Side-chain substitutions in a minibinder against YloU

The target was YloU, an alkaline shock family protein from Actinomycetes. Its binding site comprised a β-strand, a neighboring helix and the loop leading into that helix. The structures and binding outcomes described here were all predicted by computation, and none came from an assay.

Target sequence: MSPTSPAEDHGVAQGSVLEGRVLEPVDVVAGAVLAVPGVAALHSGPLGGVATFLPGRRVAGVALREGGTSVHLVLETTADIRATAEAVHRAVEALGPAVAPQPVHVHVEDLAAPAPRP

Starting binder, 64 residues: EYLIFRFPARGITVRLPFASIPDPRRVVEQFARAGGEYELEARSSDPALRREVERIFEAARRAA

Predicted complex (target, then binder):
């Protein structure tokens, strides 16, 4: 089942699943960020321009450069903001410099209410 | 209009639109109690809001 809907416009990468598809370092970083409890989403940055561009897709909120890694995120309103941001920083650093070049910068850009889908 | 905390030694920046913060006092108090090296800024054209943020921050740091 291939998604042919607007879901592709949400930055969901086909290579983000671990089913033999190629994972790029940016996908590994994005997955690590989203796995931290309290993270609601990745964020495109204050001007909307933070993304990594790949063939046929983009990953919002993650920029990998020779000079370092930047991640931009939205936290749940209920999260401990400082502790969660520090947990994200540690999680990305733990991936190692081959995946997430140092230094790592974490930018919390917004809060969102945790809302299970009704 | 934004509430901003910068932790350059930690590589962390928190930049929150005031409209997205349900309880700005709790956020300011959380950071004030945590201590450490950071910069706080209330970026607003409303001077009453800026003074209120400063008041909450100073009170929380004294209590810590």
């Amino acid at each position: 089942m291939s998604p042919t809907s607007p879901a592709e416009d949400h930055g969901v990468a086909q290579g983000s699943v671990l089913e033999g598809r190629v994972l790029e370092p940016v996908d590994v970083v994005a997955g690590a960020v989203l796995a931290v409890p309290g993270v609601a989403a990745l964020h495109s940055g204050p001007l909307g321009g933070v993304a990594t561009f790949l063939p046929g897709r983009r990953v919002a909120g993650v920029a990998l450069r020779e000079g370092g890694t930047s991640v931009h995120l939205v936290l749940e309103t209920t999260a401990d903001i400082r502790a969660t941001a520090e947990a994200v920083h540690r999680a990305v650093e733990a991936l190692g410099p081959a995946v997430a070049p140092q230094p790592v910068h974490v930018h919390v850009e917004d809060l969102a209410a945790p809302a299970p889908r009704p | 209009e934004y509430l901003i905390f910068r932790f350059p030694a930690r590589g962390i920046t928190v930049r929150l639109p005031f409209a997205s913060i349900p309880d700005p006092r709790r956020v300011v108090e959380q950071f004030a109690r945590a201590g450490g090296e950071y910069e706080l800024e209330a970026r607003s054209s409303d001077p009453a809001l800026r003074r209120e943020v400063e008041r909450i921050f100073e009170a929380a740091r004294r209590a810590a």

In the starting model, binder Gly11, Thr13 and Arg15 formed backbone hydrogen bonds with target Val106 and Val108, pairing a strand from each protein. The binder's first helix lay against target Ile81 and Arg82. Each candidate was built from, and compared with, the best design so far, called the parent.

With Val14Ala/Ser20Arg, predicted binding improved. Binder Ser20, in a loop, had hydrogen-bonded to target Asp110; the longer, positive arginine formed a salt bridge there and also reached target Leu111. On the binder strand, Ala14 kept valine's contact with target Val108 but gave up Ile81, which binder Leu16 now touched. The charge pair was a plausible source of the gain, although neither substitution was tested alone. This candidate became the parent.

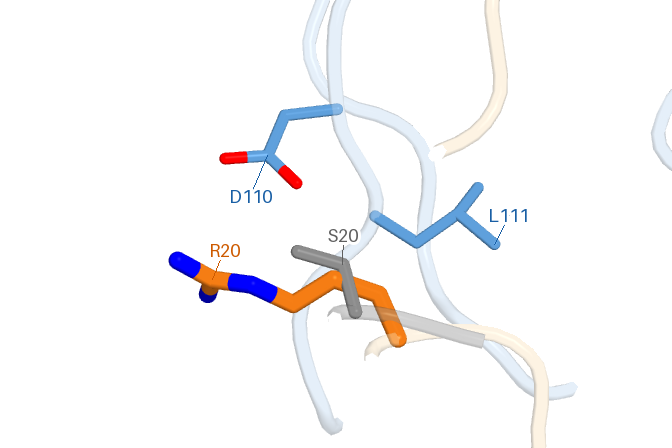
Ser20Arg, with the old side chain in gray, the new one in orange, and target Asp110 and Leu111 in blue. Dashes in these pictures mark polar contacts in a single prediction; some don't hold up in repeat predictions, and the text doesn't count them.

The mutant Ala14Ser/Phe31Lys showed greatly diminished binding in the prediction. Binder Ala14 had rested on target Val108, and Phe31, in the first helix, on target Ile81 and Arg82. The candidate could not be placed reliably. Polar groups probably suited these packing sites poorly, especially a positive lysine beside the target's arginine.

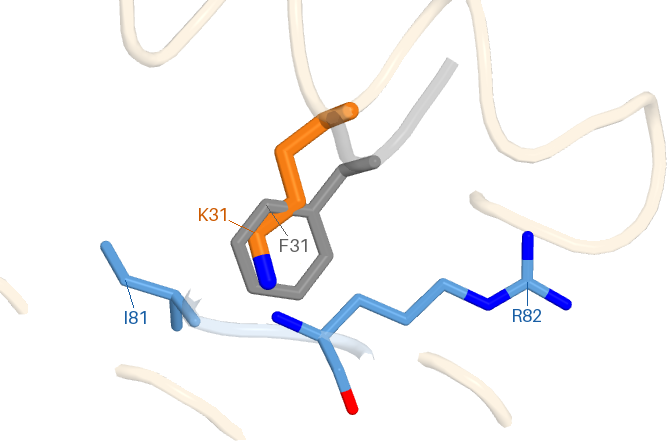
Phe31Lys beside target Ile81 and Arg82.

When Gly11Leu/Gln30Glu/Tyr38Gln was made, the binder was predicted to bind worse. Binder Leu11 kept the strand pairing and added contacts with target Pro103, Val104 and His105. However, Glu30 lost glutamine's hydrogen bond to the target Ile81 backbone and brought a negative charge near target Asp80. Gln38 lost tyrosine's hydrogen bond to target Glu86 and only grazed Arg82. These costs apparently outweighed the added packing.

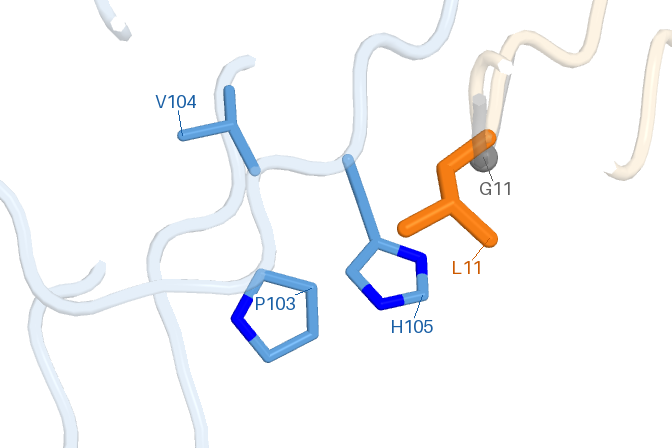
Gly11Leu beside target Pro103, Val104 and His105.

For Ile21Phe/Phe31Trp, computed binding suffered severely, and no dependable complex emerged. Binder Ile21 had only brushed target Leu111, whereas Phe31 had lain against target Ile81 and Arg82. Both replacements were bulkier, so crowding was a possible cause.

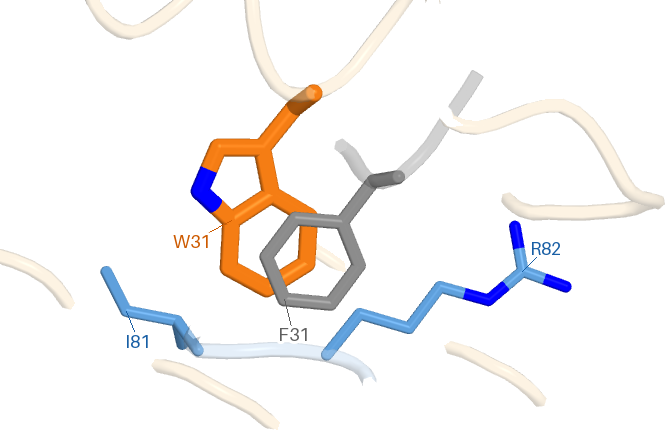
Phe31Trp with target Ile81 and Arg82.

The mutant Thr13Ile/Phe18Val had enhanced predicted binding and became the parent. Binder residue 13 made the same backbone hydrogen bonds to target Val106 and Val108 as before, and loop residue 18 had no lasting target contact in either form. Isoleucine is well suited to strands, but the contacts did not explain the gain.

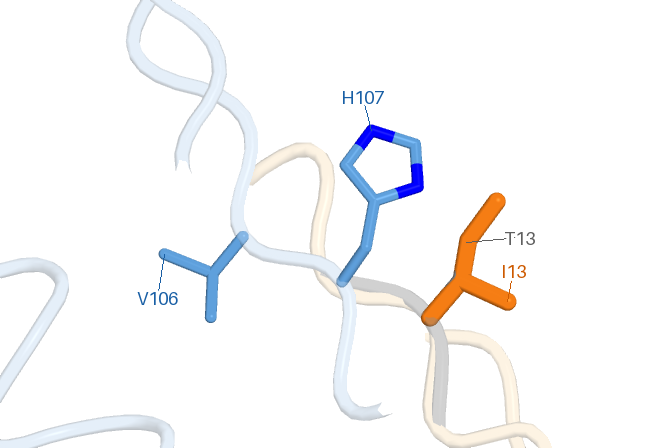
Thr13Ile beside target Val106 and His107.

Once Phe31Gln/Gly36Glu was introduced, the binder was expected to bind far worse, and its position on the target became uncertain. Binder Gly36 had made no stable contact, so the likelier cause was the exchange of the Phe31 ring, which had covered target Ile81 and Arg82, for a polar amide.

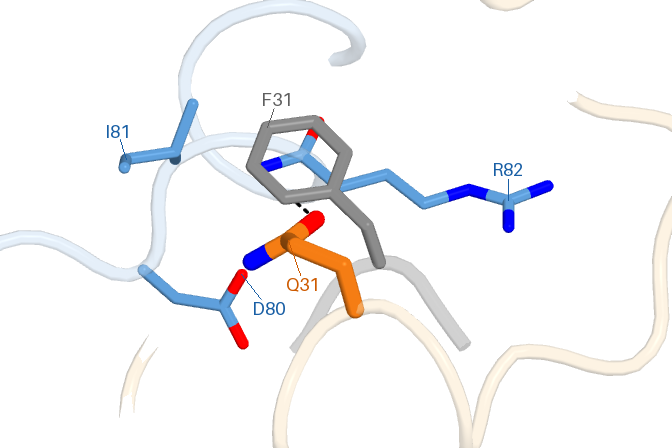
Phe31Gln near target Asp80, Ile81 and Arg82.

In the case of Arg20Met/Phe31Leu, predicted binding fell sharply, leaving no trustworthy arrangement to inspect. Methionine could not reproduce the salt bridge from binder Arg20 to target Asp110, and leucine offered less surface than Phe31 to target Ile81 and Arg82. Either loss may have contributed.

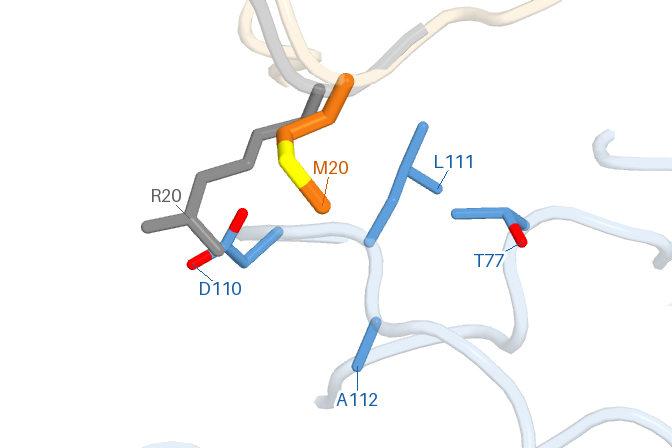
Arg20Met near target Thr77, Asp110, Leu111 and Ala112.

The mutant Phe7Asn/Arg10Leu showed stronger modelled binding and was carried forward. In the binder loop, Leu10 retained arginine's backbone hydrogen bond and packing with target His89, and added packing against Glu86. Binder residue 7 only skimmed target Glu86 before and after. A closer fit of leucine against the target helix may have helped, although its effect was not isolated.

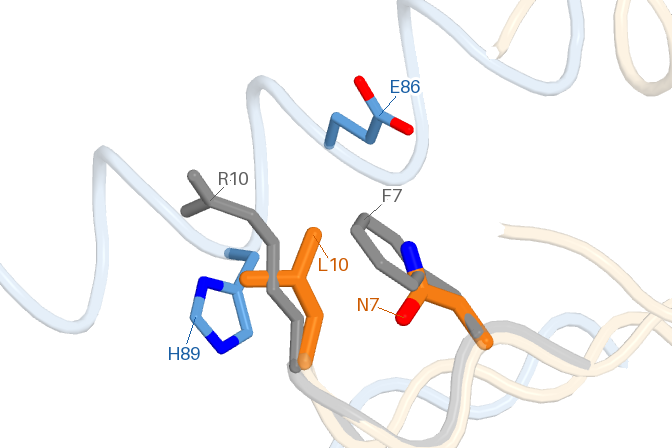
Arg10Leu and Phe7Asn with target Glu86 and His89.

When Arg20Pro/Gln30Phe was made, the binder was predicted to bind much more weakly. Binder Pro20 still touched target Leu111, but the salt bridge to Asp110 was gone. Phe30 lay against target Asp80 and Arg82 but lacked the amide that had bonded to the Ile81 backbone. Binder Arg26 also lost its hydrogen bonds to the target loop. Nonpolar contact seemed a poor replacement for these polar links.

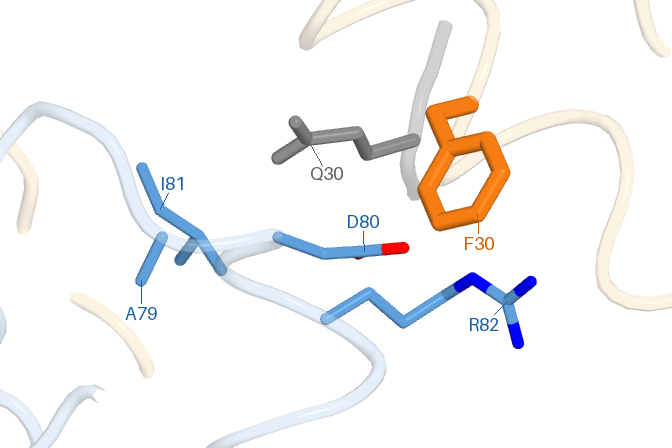
Gln30Phe beside target Ala79, Asp80, Ile81 and Arg82.

With Ile21Phe/Arg26Ser, computed binding suffered. Binder Phe21 made fuller contact with target Leu111 than isoleucine had. Arg26, however, had reached from the binder helix to the backbone of target Thr77 and Ala79, and serine was presumably too short to supply those hydrogen bonds. Binder Pro22 also lost contact with target Thr77.

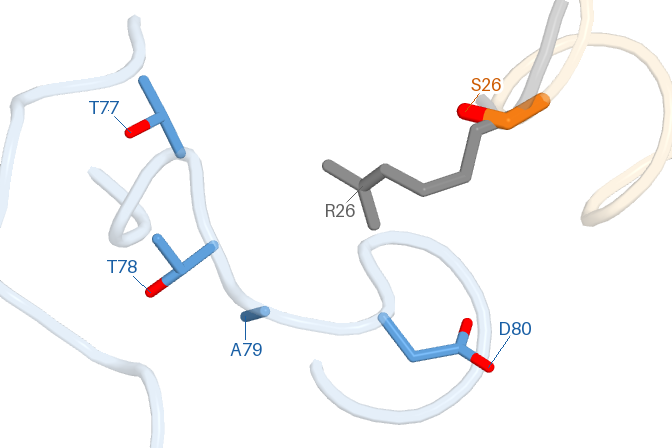
Arg26Ser near target Thr77, Thr78, Ala79 and Asp80.

The mutant Ile12Leu/Arg26Ala/Phe31Met had diminished predicted binding. Binder Leu12 stayed on target Ala85 and Glu86 but traded His89 for Val106. Ala26 lost the hydrogen bonds to the target loop, and Met31 touched target Arg82 but no longer Ile81. The cost could not be assigned to one substitution.

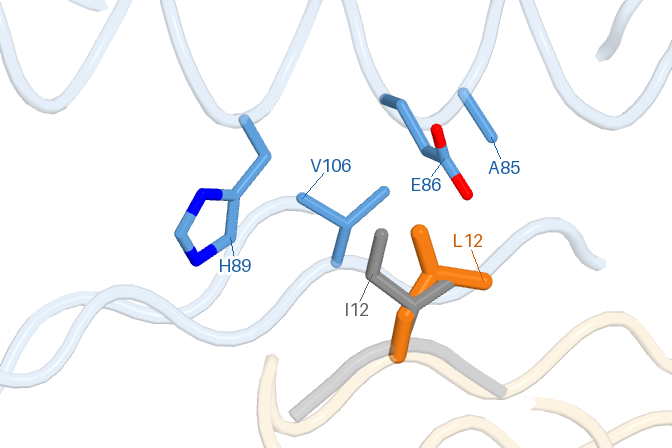
Ile12Leu among target Ala85, Glu86, His89 and Val106.

After Arg15Gln/Phe31Thr, the binder was expected to bind far worse. Binder Gln15 preserved the backbone pairing with target Val108 but, being neutral, lost the salt bridge to Glu109. The small Thr31 no longer engaged target Ile81 or Arg82. The binder's strand and helix had thus each given up an interaction.

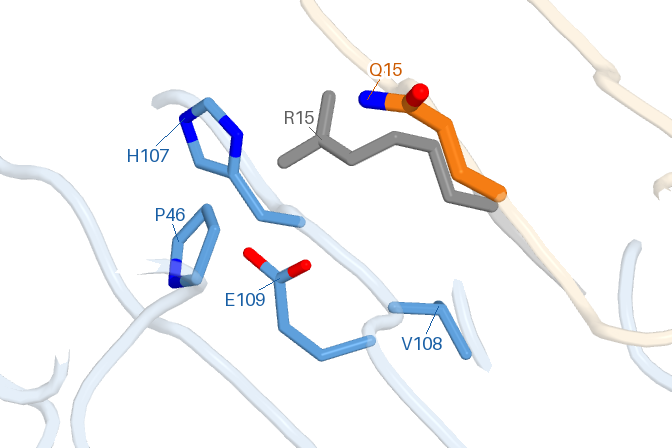
Arg15Gln with target Pro46, His107, Val108 and Glu109.

For Arg26Gln/Tyr38His, modelled binding declined steeply. Binder Gln26, although able to donate hydrogen bonds, did not retain arginine's links to target Thr77 and Ala79. His38 remained on target Arg82 but lost tyrosine's packing and hydrogen bond with Glu86. Both positions appeared to need reach as well as polarity.

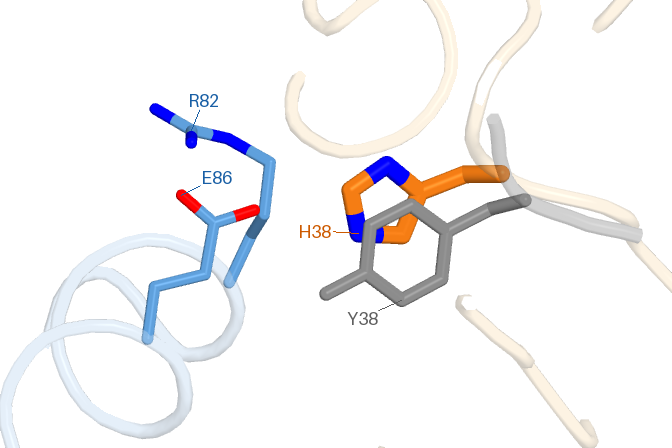
Tyr38His beside target Arg82 and Glu86.

The mutant Leu16Phe/Tyr38Phe showed greatly reduced predicted binding. Binder Leu16 had fitted among target Ile81, Val108 and Leu111, whereas phenylalanine touched only Leu111, suggesting a mismatch of shape. Binder Phe38 kept target Arg82 but, lacking the hydroxyl, lost its hold on Glu86.

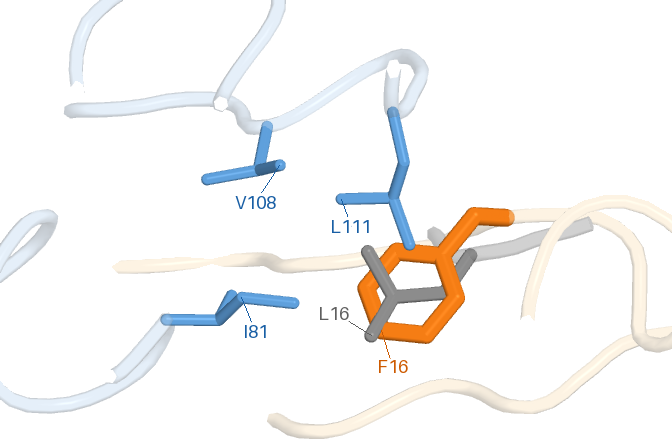
Leu16Phe with target Ile81, Val108 and Leu111.

When Leu16Lys/Arg20Ala was made, the binder was predicted to bind far worse, and no credible binding geometry was found. Lysine put a charge where binder Leu16 had met a hydrophobic patch, and alanine removed the partner of target Asp110. Both were plausible causes.

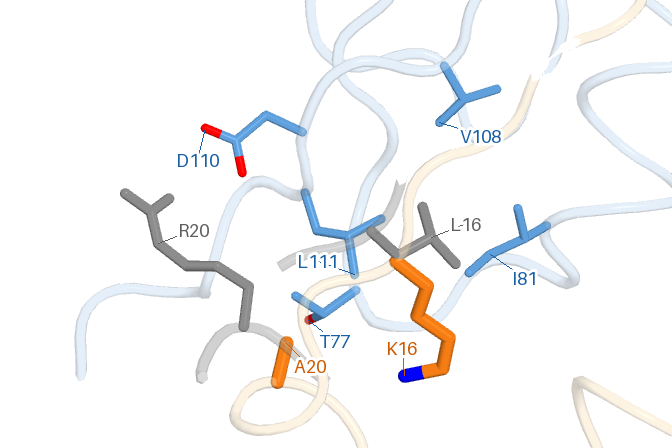
Leu16Lys and Arg20Ala near target Thr77, Ile81, Val108, Asp110 and Leu111.

With Pro24Leu/Ser44Thr/Ala59Glu, computed binding improved, and the candidate became the parent. None of these binder positions held a persistent target contact before or after, although binder Val27 gained packing against target Ile81. Replacing proline may have adjusted the first helix, but the contacts did not establish a cause.

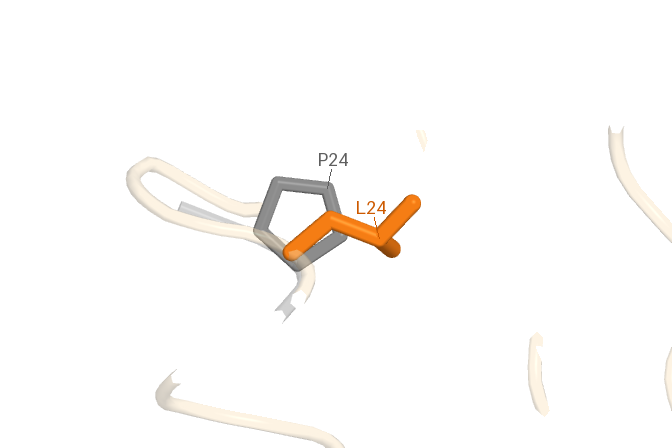
Pro24Leu in the binder, with no target residue close enough to be drawn.

The mutant Arg20Phe/Ile21Arg had much weaker predicted binding. Binder Phe20 lay against target Thr77 and Leu111 but lost the salt bridge to Asp110 and a hydrogen bond to the Leu111 backbone. Arg21 found no steady partner where isoleucine had brushed target Leu111, and binder Leu16 lost target Ile81 and Val108. Moving the charge along by one residue evidently did not preserve its role.

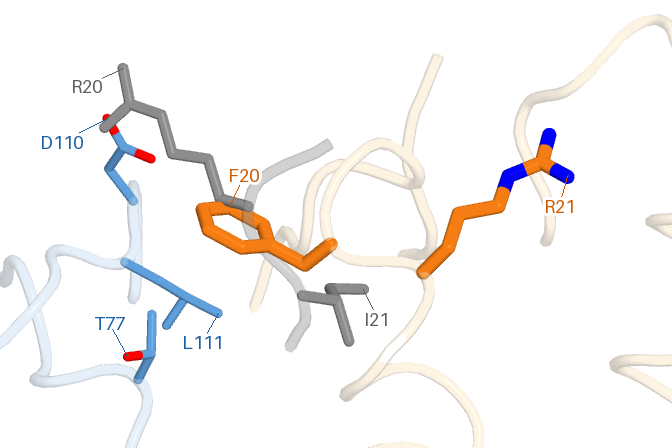
Arg20Phe and Ile21Arg near target Thr77, Asp110 and Leu111.

Once Pro8Ser/Pro22Ala/Phe31Leu was introduced, the binder was expected to bind worse, and the parent was retained. Binder residue 8 made no stable target contact in either form. Ala22 lost proline's packing against target Thr77, and binder Arg26 lost its hydrogen bond to the same residue. Leu31 kept target Ile81 but not Arg82, and a new contact there from binder Phe5 apparently did not make up for the losses.

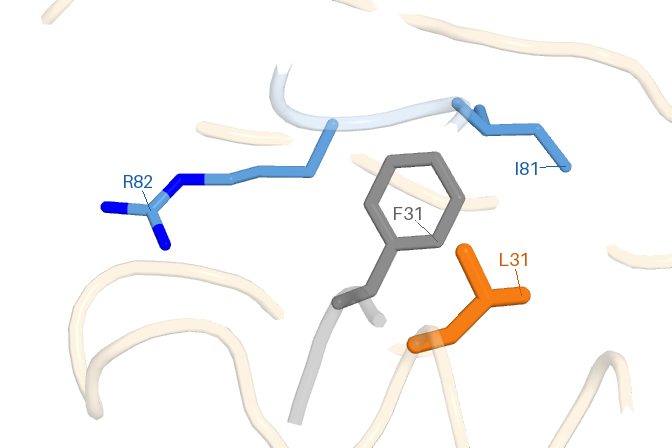
Phe31Leu beside target Ile81 and Arg82.

The best design carried Phe7Asn/Arg10Leu/Thr13Ile/Val14Ala/Phe18Val/Ser20Arg/Pro24Leu/Ser44Thr/Ala59Glu. It was predicted to bind far better than the starting binder, and its interface was modelled with confidence.

Final sequence: EYLIFRNPALGIIARLPVARIPDLRRVVEQFARAGGEYELEARTSDPALRREVERIFEEARRAA

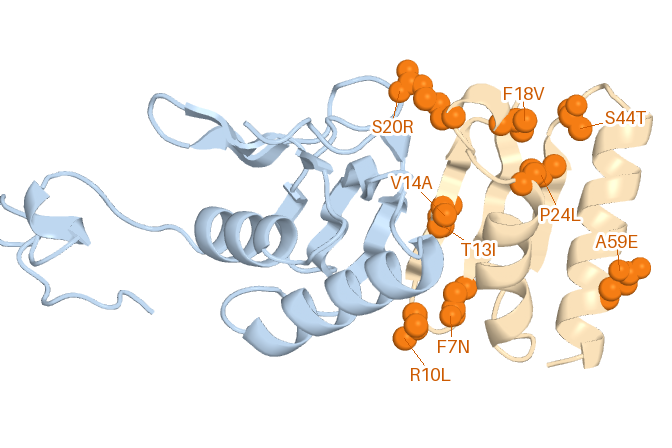
The final complex, with the target in pale blue, the binder in pale orange and the side chains that differ from the start as orange spheres.

The predictions favored a binder whose residues 11, 13 and 15 paired through the backbone with target Val106 and Val108. Around this pairing they favored aliphatic side chains: Leu10 and Ile12 against the target helix, Ala14 on target Val108, and Leu16 among target Ile81, Val108 and Leu111. Binder Phe31 covered target Ile81 and Arg82. Long polar side chains completed the interface, with binder Arg15 and Arg20 meeting target Glu109 and Asp110, Arg26 and Gln30 bonding to the target backbone at Thr77, Ala79 and Ile81, and Tyr38 reaching target Glu86.

The predictions disfavored every candidate that replaced binder Phe31, Arg20, Arg26 or Tyr38, as well as those with a ring or a charge at binder position 16 or 30. Because substitutions always came in groups, these individual preferences remained inferences. Taken together, they favored adding nonpolar contact only where the existing salt bridges and hydrogen bonds could be kept.